Editing a nanobody against an Hpt domain-containing protein

The starting design is a nanobody that sits against helices of its target, an Hpt domain-containing protein, using its CDR loops and part of its framework.

Starting nanobody: DVQLQESGGGSVQAGGSLTLSCTASGLISSIYRMGWYRQAPGKERELIATITRAGTIIYKDSVQGRFIITRDNTGDNTKSTVTLQMNRLKPEDTAVYYCNTKDYSTGGETWGQGTRVTVSS

Target: MNDVPEVSTAEVAGEETFQARMTELRRRFVERTRRDADLVRTFTSRLERGEPLAGDLLRDLARTAHGLSGAAGVFGFEAISEAAHRLERRVRRLDGDVGDPRPMLATLEAELEALWARADLV

Predicted structure:
Amino acid sequence: MNDVPEVSTAEVAGEETFQARMTELRRRFVERTRRDADLVRTFTSRLERGEPLAGDLLRDLARTAHGLSGAAGVFGFEAISEAAHRLERRVRRLDGDVGDPRPMLATLEAELEALWARADLV
Amino acid sequence: DVQLQESGGGSVQAGGSLTLSCTASGLISSIYRMGWYRQAPGKERELIATITRAGTIIYKDSVQGRFIITRDNTGDNTKSTVTLQMNRLKPEDTAVYYCNTKDYSTGGETWGQGTRVTVSS
Repeated sequence: MNDVPEVSTAEVAGEETFQARMTELRRRFVERTRRDADLVRTFTSRLERGEPLAGDLLRDLARTAHGLSGAAGVFGFEAISEAAHRLERRVRRLDGDVGDPRPMLATLEAELEALWARADLV
Repeated sequence: DVQLQESGGGSVQAGGSLTLSCTASGLISSIYRMGWYRQAPGKERELIATITRAGTIIYKDSVQGRFIITRDNTGDNTKSTVTLQMNRLKPEDTAVYYCNTKDYSTGGETWGQGTRVTVSS
């Protein structure tokens, strides 16, 4: 008798602890995306000014987009994951022709802003 | 630094309408959303309406369909103006309304001075 009621009580407490952990992990993901956005915005700003894209910046953007695509997929943010994936593939083109990444950057920025605005509403 | 200039507000009878305006200026390039919170006496401040740089609009359920947030897409990059049209006002909407901006780079917020809205029955 004690095991069943206490296991039930522990199960409820464990479920609440698990939900609290998932909420914290999601919060940390959202916060990380804000730093990812700094790099994305830097890239967008240089393109708007017609400035050349440095190899270090392209590598940093590719790494950031790769990580963002994976993490967003884990948390079920499919639009962010897809936008980041497309940006990564563009930046990593082997022929060195990045093309015009501005539409992909704009899409990713819009999705990140929507994520933050929804998170702020809670 | 970001500076906010708020205008509008006042007193109306239930069922009436009011318009709030907020203009952000200064270092606004990394602001990703502008909007309004409100705080009624004895209650916590609550976010009621936002609009993002890309134009995504989100409302709290209690104001959905009655409040309309818009952003001025004309002008230069040194200012950003949002407007909150508040229709079919109820006594429960009585509060101080605060314009708020949020910055994705720092996570920081800038708050307006607040605009009093009173809705009498």

Every structure and binding outcome here comes from computation, not experiment. Numbering runs sequentially along each chain, without an antibody scheme.

In CDR1, Y32 lies against target E113 and W116 and hydrogen-bonds to target R34 and D120. Binder R33 and K102 form salt bridges with that same D120. In CDR2, R53 pairs with target E113, while I58 covers target A117, R118 and L121. Framework L47 meets target D120 and L121, and CDR3's Y104 rests on target A37, R41 and W116.

Problem 1. Binder I58 covers target A117, R118 and L121, and binder S105 grazes target D38. Is the I58L, S105D variant predicted to strengthen or weaken binding?

Solution. It is predicted to strengthen it greatly, and becomes the running best. L58 keeps the same neighbours, D105 makes no lasting contact, and binder R33 gains target A117. Leucine's branching may fit the patch better, but neither edit is tested alone.

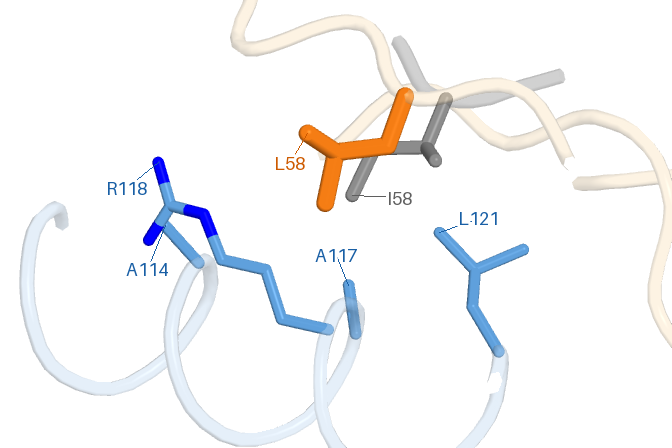
I58L beside target A114, A117, R118 and L121, with the old side chain gray, the new one orange and target residues blue. Each close-up shows one of several predicted models, with close polar atoms joined by dashes; only those that persist from model to model count as bonds in the text.

Problem 2. Binder R33 bridges to target D120, while binder Y104 lies on target R41, E113 and W116 and hydrogen-bonds to that glutamate. Could R33N with Y104A give a tighter hold?

Solution. No, the predicted hold is far looser, and the binder has no reliable placement. Removing a charge pair and a broad aromatic contact together probably leaves too little to anchor it.

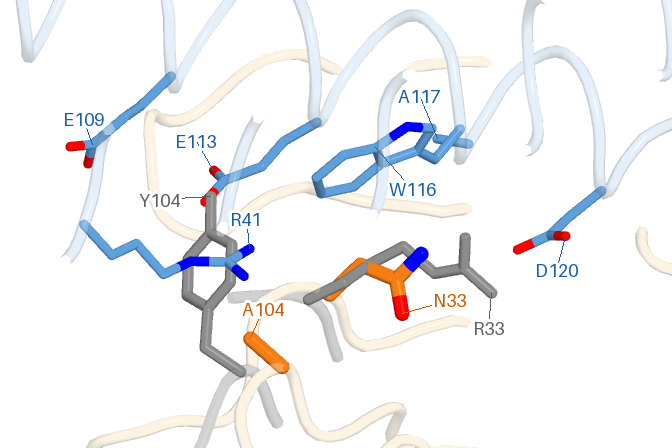
Y104A and R33N with target R41, E113, W116 and D120.

Problem 3. Binder Y32 and Y104 both lean on target E113 and W116. Is Y32K with Y104K something I'd regret ordering?

Solution. Probably; predicted binding gets much worse, and no clear pose emerges. Lysines could pair with the glutamate, but their flexible chains likely replace the rings poorly against tryptophan.

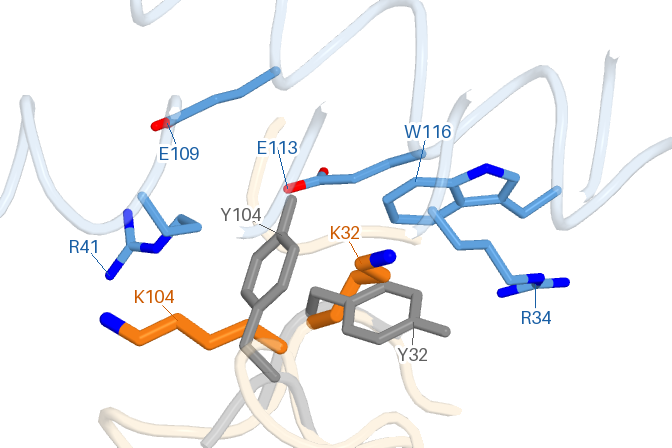
Y32K and Y104K laid onto the earlier pose, near target R34, R41, E113 and W116.

Problem 4. Binder Y32 contacts target E113 and W116, and CDR2's Y59 brushes target L121. Is Y32F with Y59H predicted to strengthen or weaken binding?

Solution. It is predicted to weaken it sharply. Both new residues keep those contacts, though binder Y104 loses its hydrogen bond to target E113. These small changes do not readily explain so large a drop.

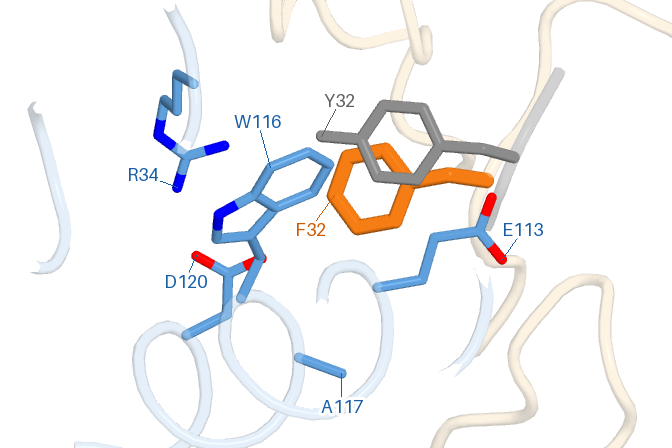
Y32F among target R34, E113, W116 and D120.

Problem 5. Binder Y32 sits on target E113 and W116, and binder L58 on target A117, R118 and L121. Could Y32R with the reversal L58I tighten the hold?

Solution. No, the computed hold is much looser. I58 keeps the patch and adds target A114. R32 retains target W116 but approaches positive target R34, suggesting repulsion. Binder R53 also loses a salt bridge to target E109.

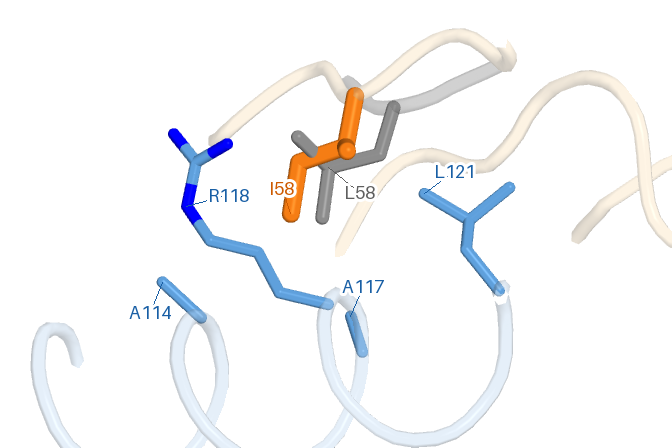
L58I beside target A114, A117, R118 and L121.

Problem 6. CDR1's S30 has no stable partner, while binder L58 covers target A117, R118 and L121. Would I regret ordering S30D with L58Y?

Solution. Probably; binding is expected to be far worse, and the pose is uncertain. Tyrosine may be too bulky where leucine and isoleucine fit, though the added charge could also matter.

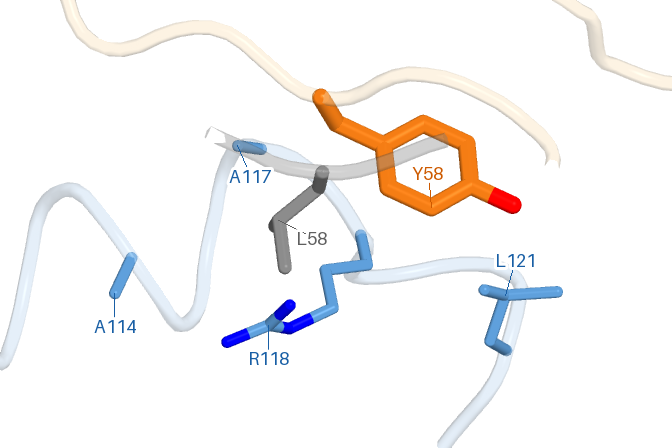
L58Y with target A114, A117, R118 and L121.

Problem 7. Binder R33 pairs with target D120, and binder Y104 spans target R41, E113 and W116. Is R33Y with Y104Q predicted to strengthen or weaken binding?

Solution. It is predicted to weaken it greatly, leaving no dependable arrangement. Tyrosine cannot supply the salt bridge and glutamine offers less packing surface, so both edits may contribute.

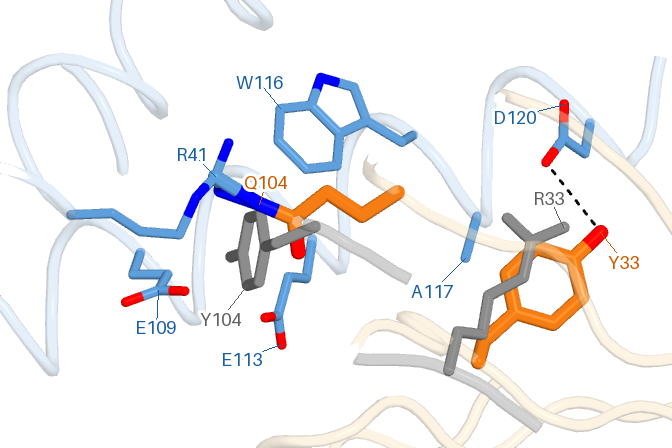
Y104Q and R33Y with target R41, E113, W116 and D120.

Problem 8. In CDR2, T52 touches target E113 and T56 touches target A114. Could T52R with T56L give a tighter hold?

Solution. No, the modelled hold is far looser, with the binder's position unresolved. The small threonines lie close to the helix, where longer side chains may lack room.

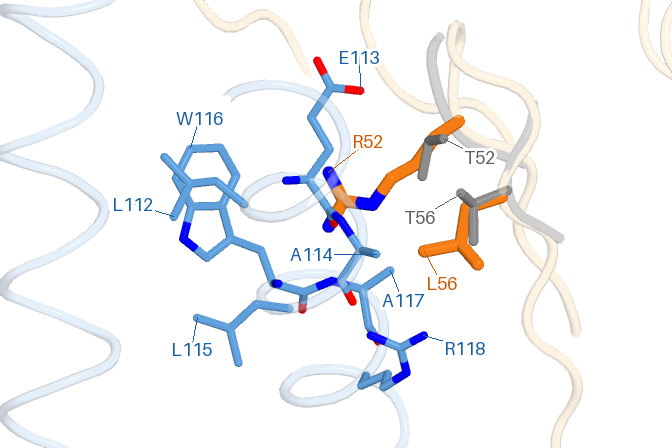
T52R and T56L laid onto the earlier pose, near target E113, A114 and A117.

Problem 9. Binder Y104 rests on target R41, E113 and W116. Is Y104R something I'd regret ordering?

Solution. Not really; predicted binding is about the same, and the running best stays. R104 leaves target W116, keeps target R41 and forms a salt bridge with target E113. Binder D105 gains a bridge to target R41, while binder R53 loses its bridge to target E109. Gains and losses plausibly cancel.

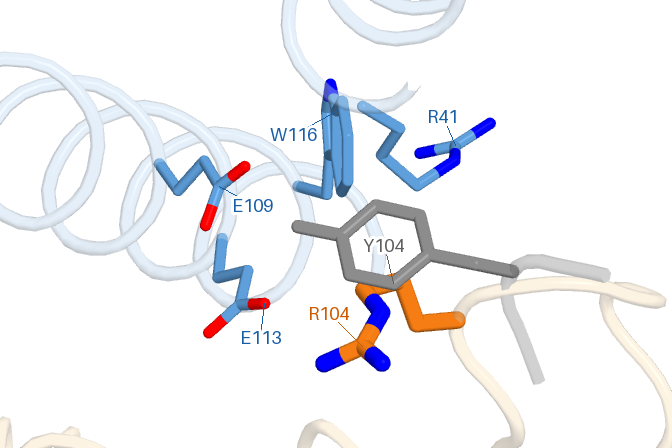
Y104R among target R41, E109, E113 and W116.

Problem 10. The rings of binder Y32 and Y104 share target E113 and W116. Is Y32L with Y104S predicted to strengthen or weaken binding?

Solution. It is predicted to weaken it severely, and no trustworthy pose results. Leucine and serine probably cannot cover the surface that the rings do.

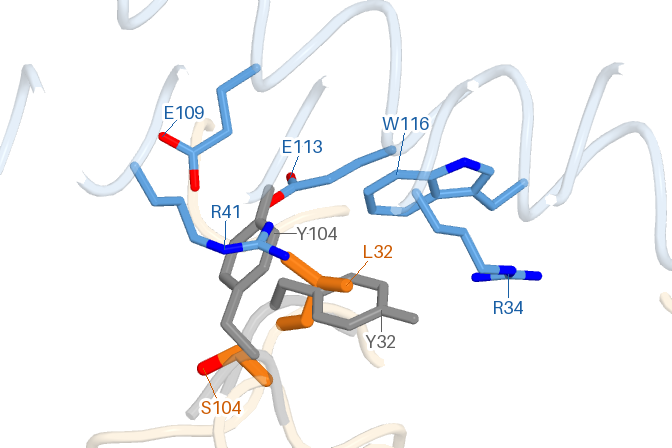
Y104S and Y32L with target R34, R41, E113 and W116.

Problem 11. In CDR3, neither D103 nor T106 keeps contact with the target. Could D103Y with T106S tighten the hold?

Solution. Yes, the predicted hold is tighter, and both edits join the running best. Each new residue only grazes target R34, and binder R33 loses packing against target A117 and D120. The contacts leave the gain unexplained; a change in loop shape is one possibility.

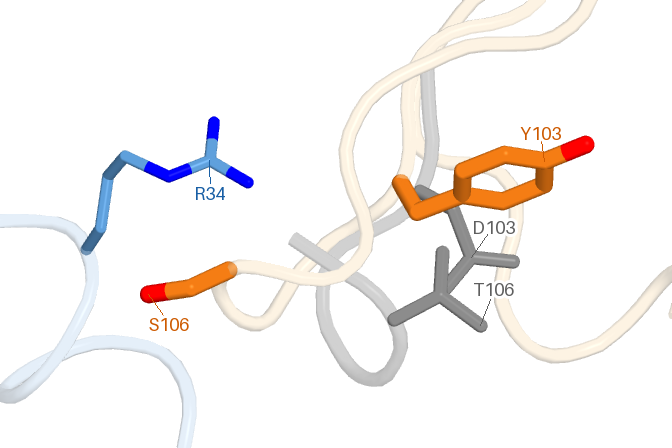
T106S and D103Y near target R34, with the old binder laid onto the new pose.

Problem 12. Binder Y104 still covers target R41, E113 and W116. Would I regret ordering Y104G?

Solution. Probably; computed binding gets worse. G104 only skims target R41, binder A54 loses its backbone hydrogen bond to target E113, and binder K102 loses its bridge to target D120. Glycine removes the ring and may also slacken the loop.

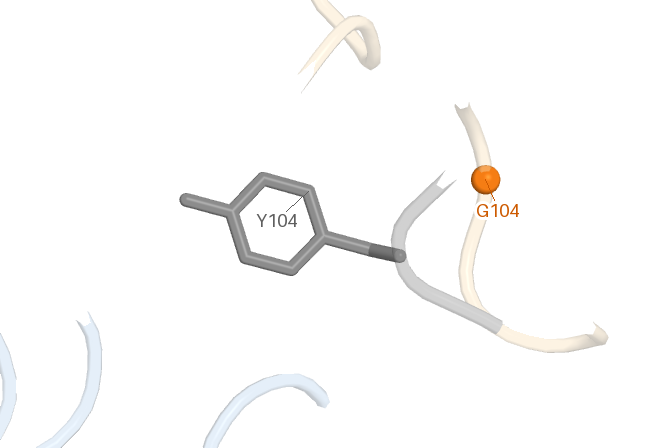
Y104G with the old binder laid onto the new pose and no target residue near enough to draw.

Problem 13. CDR1's S29 has a backbone hydrogen bond with target R41, and binder Y104 hydrogen-bonds to target E113. Is S29E with Y104D predicted to strengthen or weaken binding?

Solution. It is predicted to weaken it greatly, with no settled pose. Aspartate would bring negative charge toward target E113 while giving up the ring, a likely penalty, although S29E may share the blame.

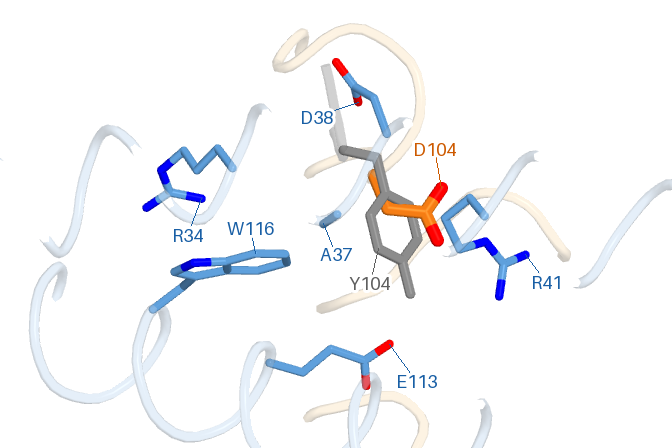
Y104D with target D38, R41, E113 and W116.

Problem 14. CDR3's D105 lightly brushes target D38. Could D105P give a tighter hold?

Solution. Yes, the modelled hold is tighter, and the edit enters the running best. P105 still only brushes target D38, but binder S106 now rests on target R34, and binder R33 regains its packing on target A117 and D120. CDR2 gives up some contact with target E113. Proline may stiffen the loop helpfully, and it removes an acid from beside another acid.

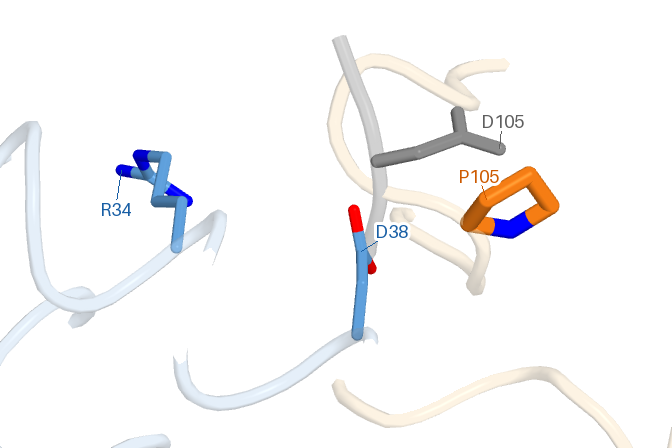
D105P beside target R34 and D38.

Problem 15. In CDR2, T50 grazes target A117, and R53 bridges to target E109 and E113 despite nearby target R41. Is T50K with R53Y something I'd regret ordering?

Solution. Probably; predicted binding is far worse, and the binder cannot be placed reliably. Tyrosine cannot keep those salt bridges, and lysine may crowd the helix.

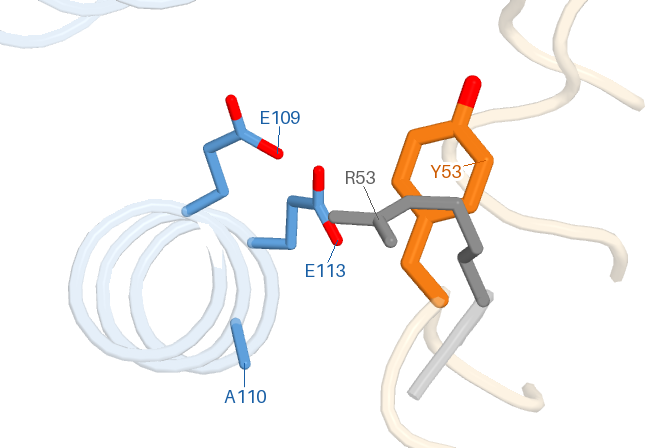
R53Y laid onto the earlier pose, near target E109, A110 and E113.

Problem 16. Binder Y104 lies across target R41, E113 and W116. Is Y104A alone predicted to strengthen or weaken binding?

Solution. It is predicted to weaken it. A104 has no lasting contact, and binder R53 loses its bridge to target E109. Binder P105 settles against target A37 and W116, perhaps partly filling the vacated space.

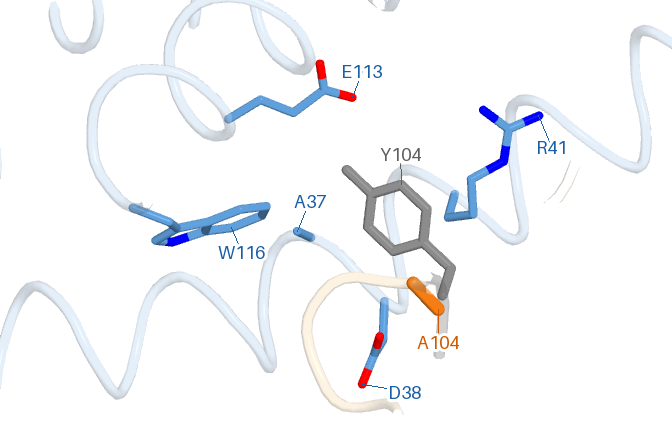
Y104A with target A37, R41, E113 and W116.

Problem 17. Binder Y32 presses against target E113 and W116. Could Y32L alone tighten the hold?

Solution. No, the expected hold is looser. L32 keeps both neighbours, and binder Y104 even gains target A37, so the contacts do not account for the decline. Tyrosine's shape or hydroxyl may suit this partly polar spot better.

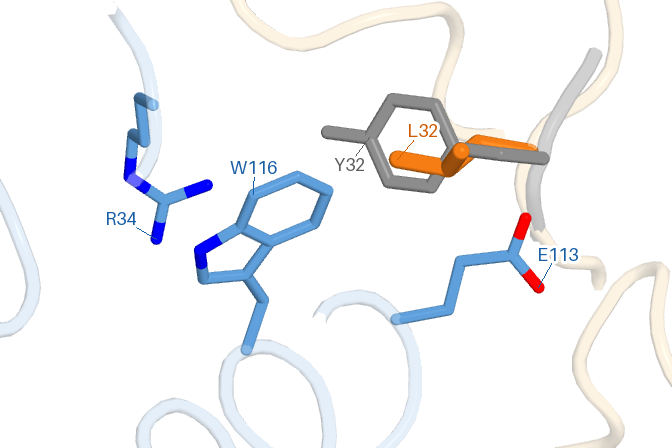
Y32L beside target R34, E113 and W116.

Problem 18. Binder R53 pairs with target E109 and E113, and binder Y104 covers target R41, E113 and W116. Would I regret ordering R53Y with Y104K?

Solution. Probably; modelled binding gets much worse. Y53 merely skims target E113, and K104 just reaches target D38. Lysine does not form the bridge that arginine makes in round 9, so the loss of polar partners for target E113 is a likely cause.

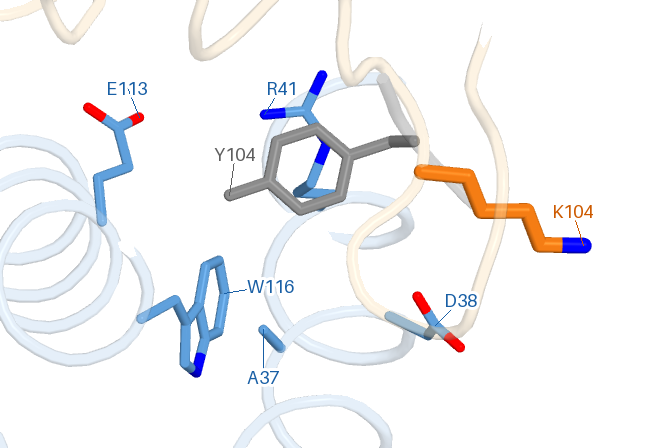
Y104K with target D38, R41, E113 and W116.

The overall best design comes from round 14. It carries I58L, D103Y, T106S and proline in place of the original S105, and is predicted to bind far better than the start, in a confidently modelled pose.

Final nanobody: DVQLQESGGGSVQAGGSLTLSCTASGLISSIYRMGWYRQAPGKERELIATITRAGTILYKDSVQGRFIITRDNTGDNTKSTVTLQMNRLKPEDTAVYYCNTKYYPSGGETWGQGTRVTVSS

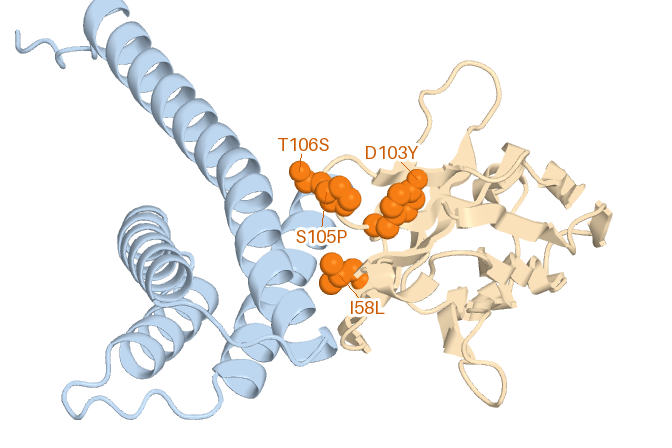
The whole final complex, with the target pale blue, the binder pale orange and side chains that differ from the start as orange spheres.

Against this target, the predictions favor tyrosines at binder positions 32 and 104, covering target E113 and W116. Arginine is a roughly even substitute at 104. They also favor keeping binder R33 opposite target D120 and binder R53 opposite target E109 and E113, although these arginines are only ever replaced alongside other edits.

Around that core, the favored binder has aliphatic side chains at 47 and 58 for the stretch from target A117 to L121, and keeps its small threonines at 50, 52 and 56. In CDR3, proline is preferred at 105, with Y103 and S106 supported as a pair. In the final complex, binder S106 rests on target R34 and hydrogen-bonds to target D38.

The predictions argue against shrinking binder position 104 or putting leucine at 32. With less certainty, because the evidence comes from paired edits, they also disfavor positive charge at 32, an acid at 104, loss of the salt-bridging arginines, and extra bulk where CDR2 meets the helix.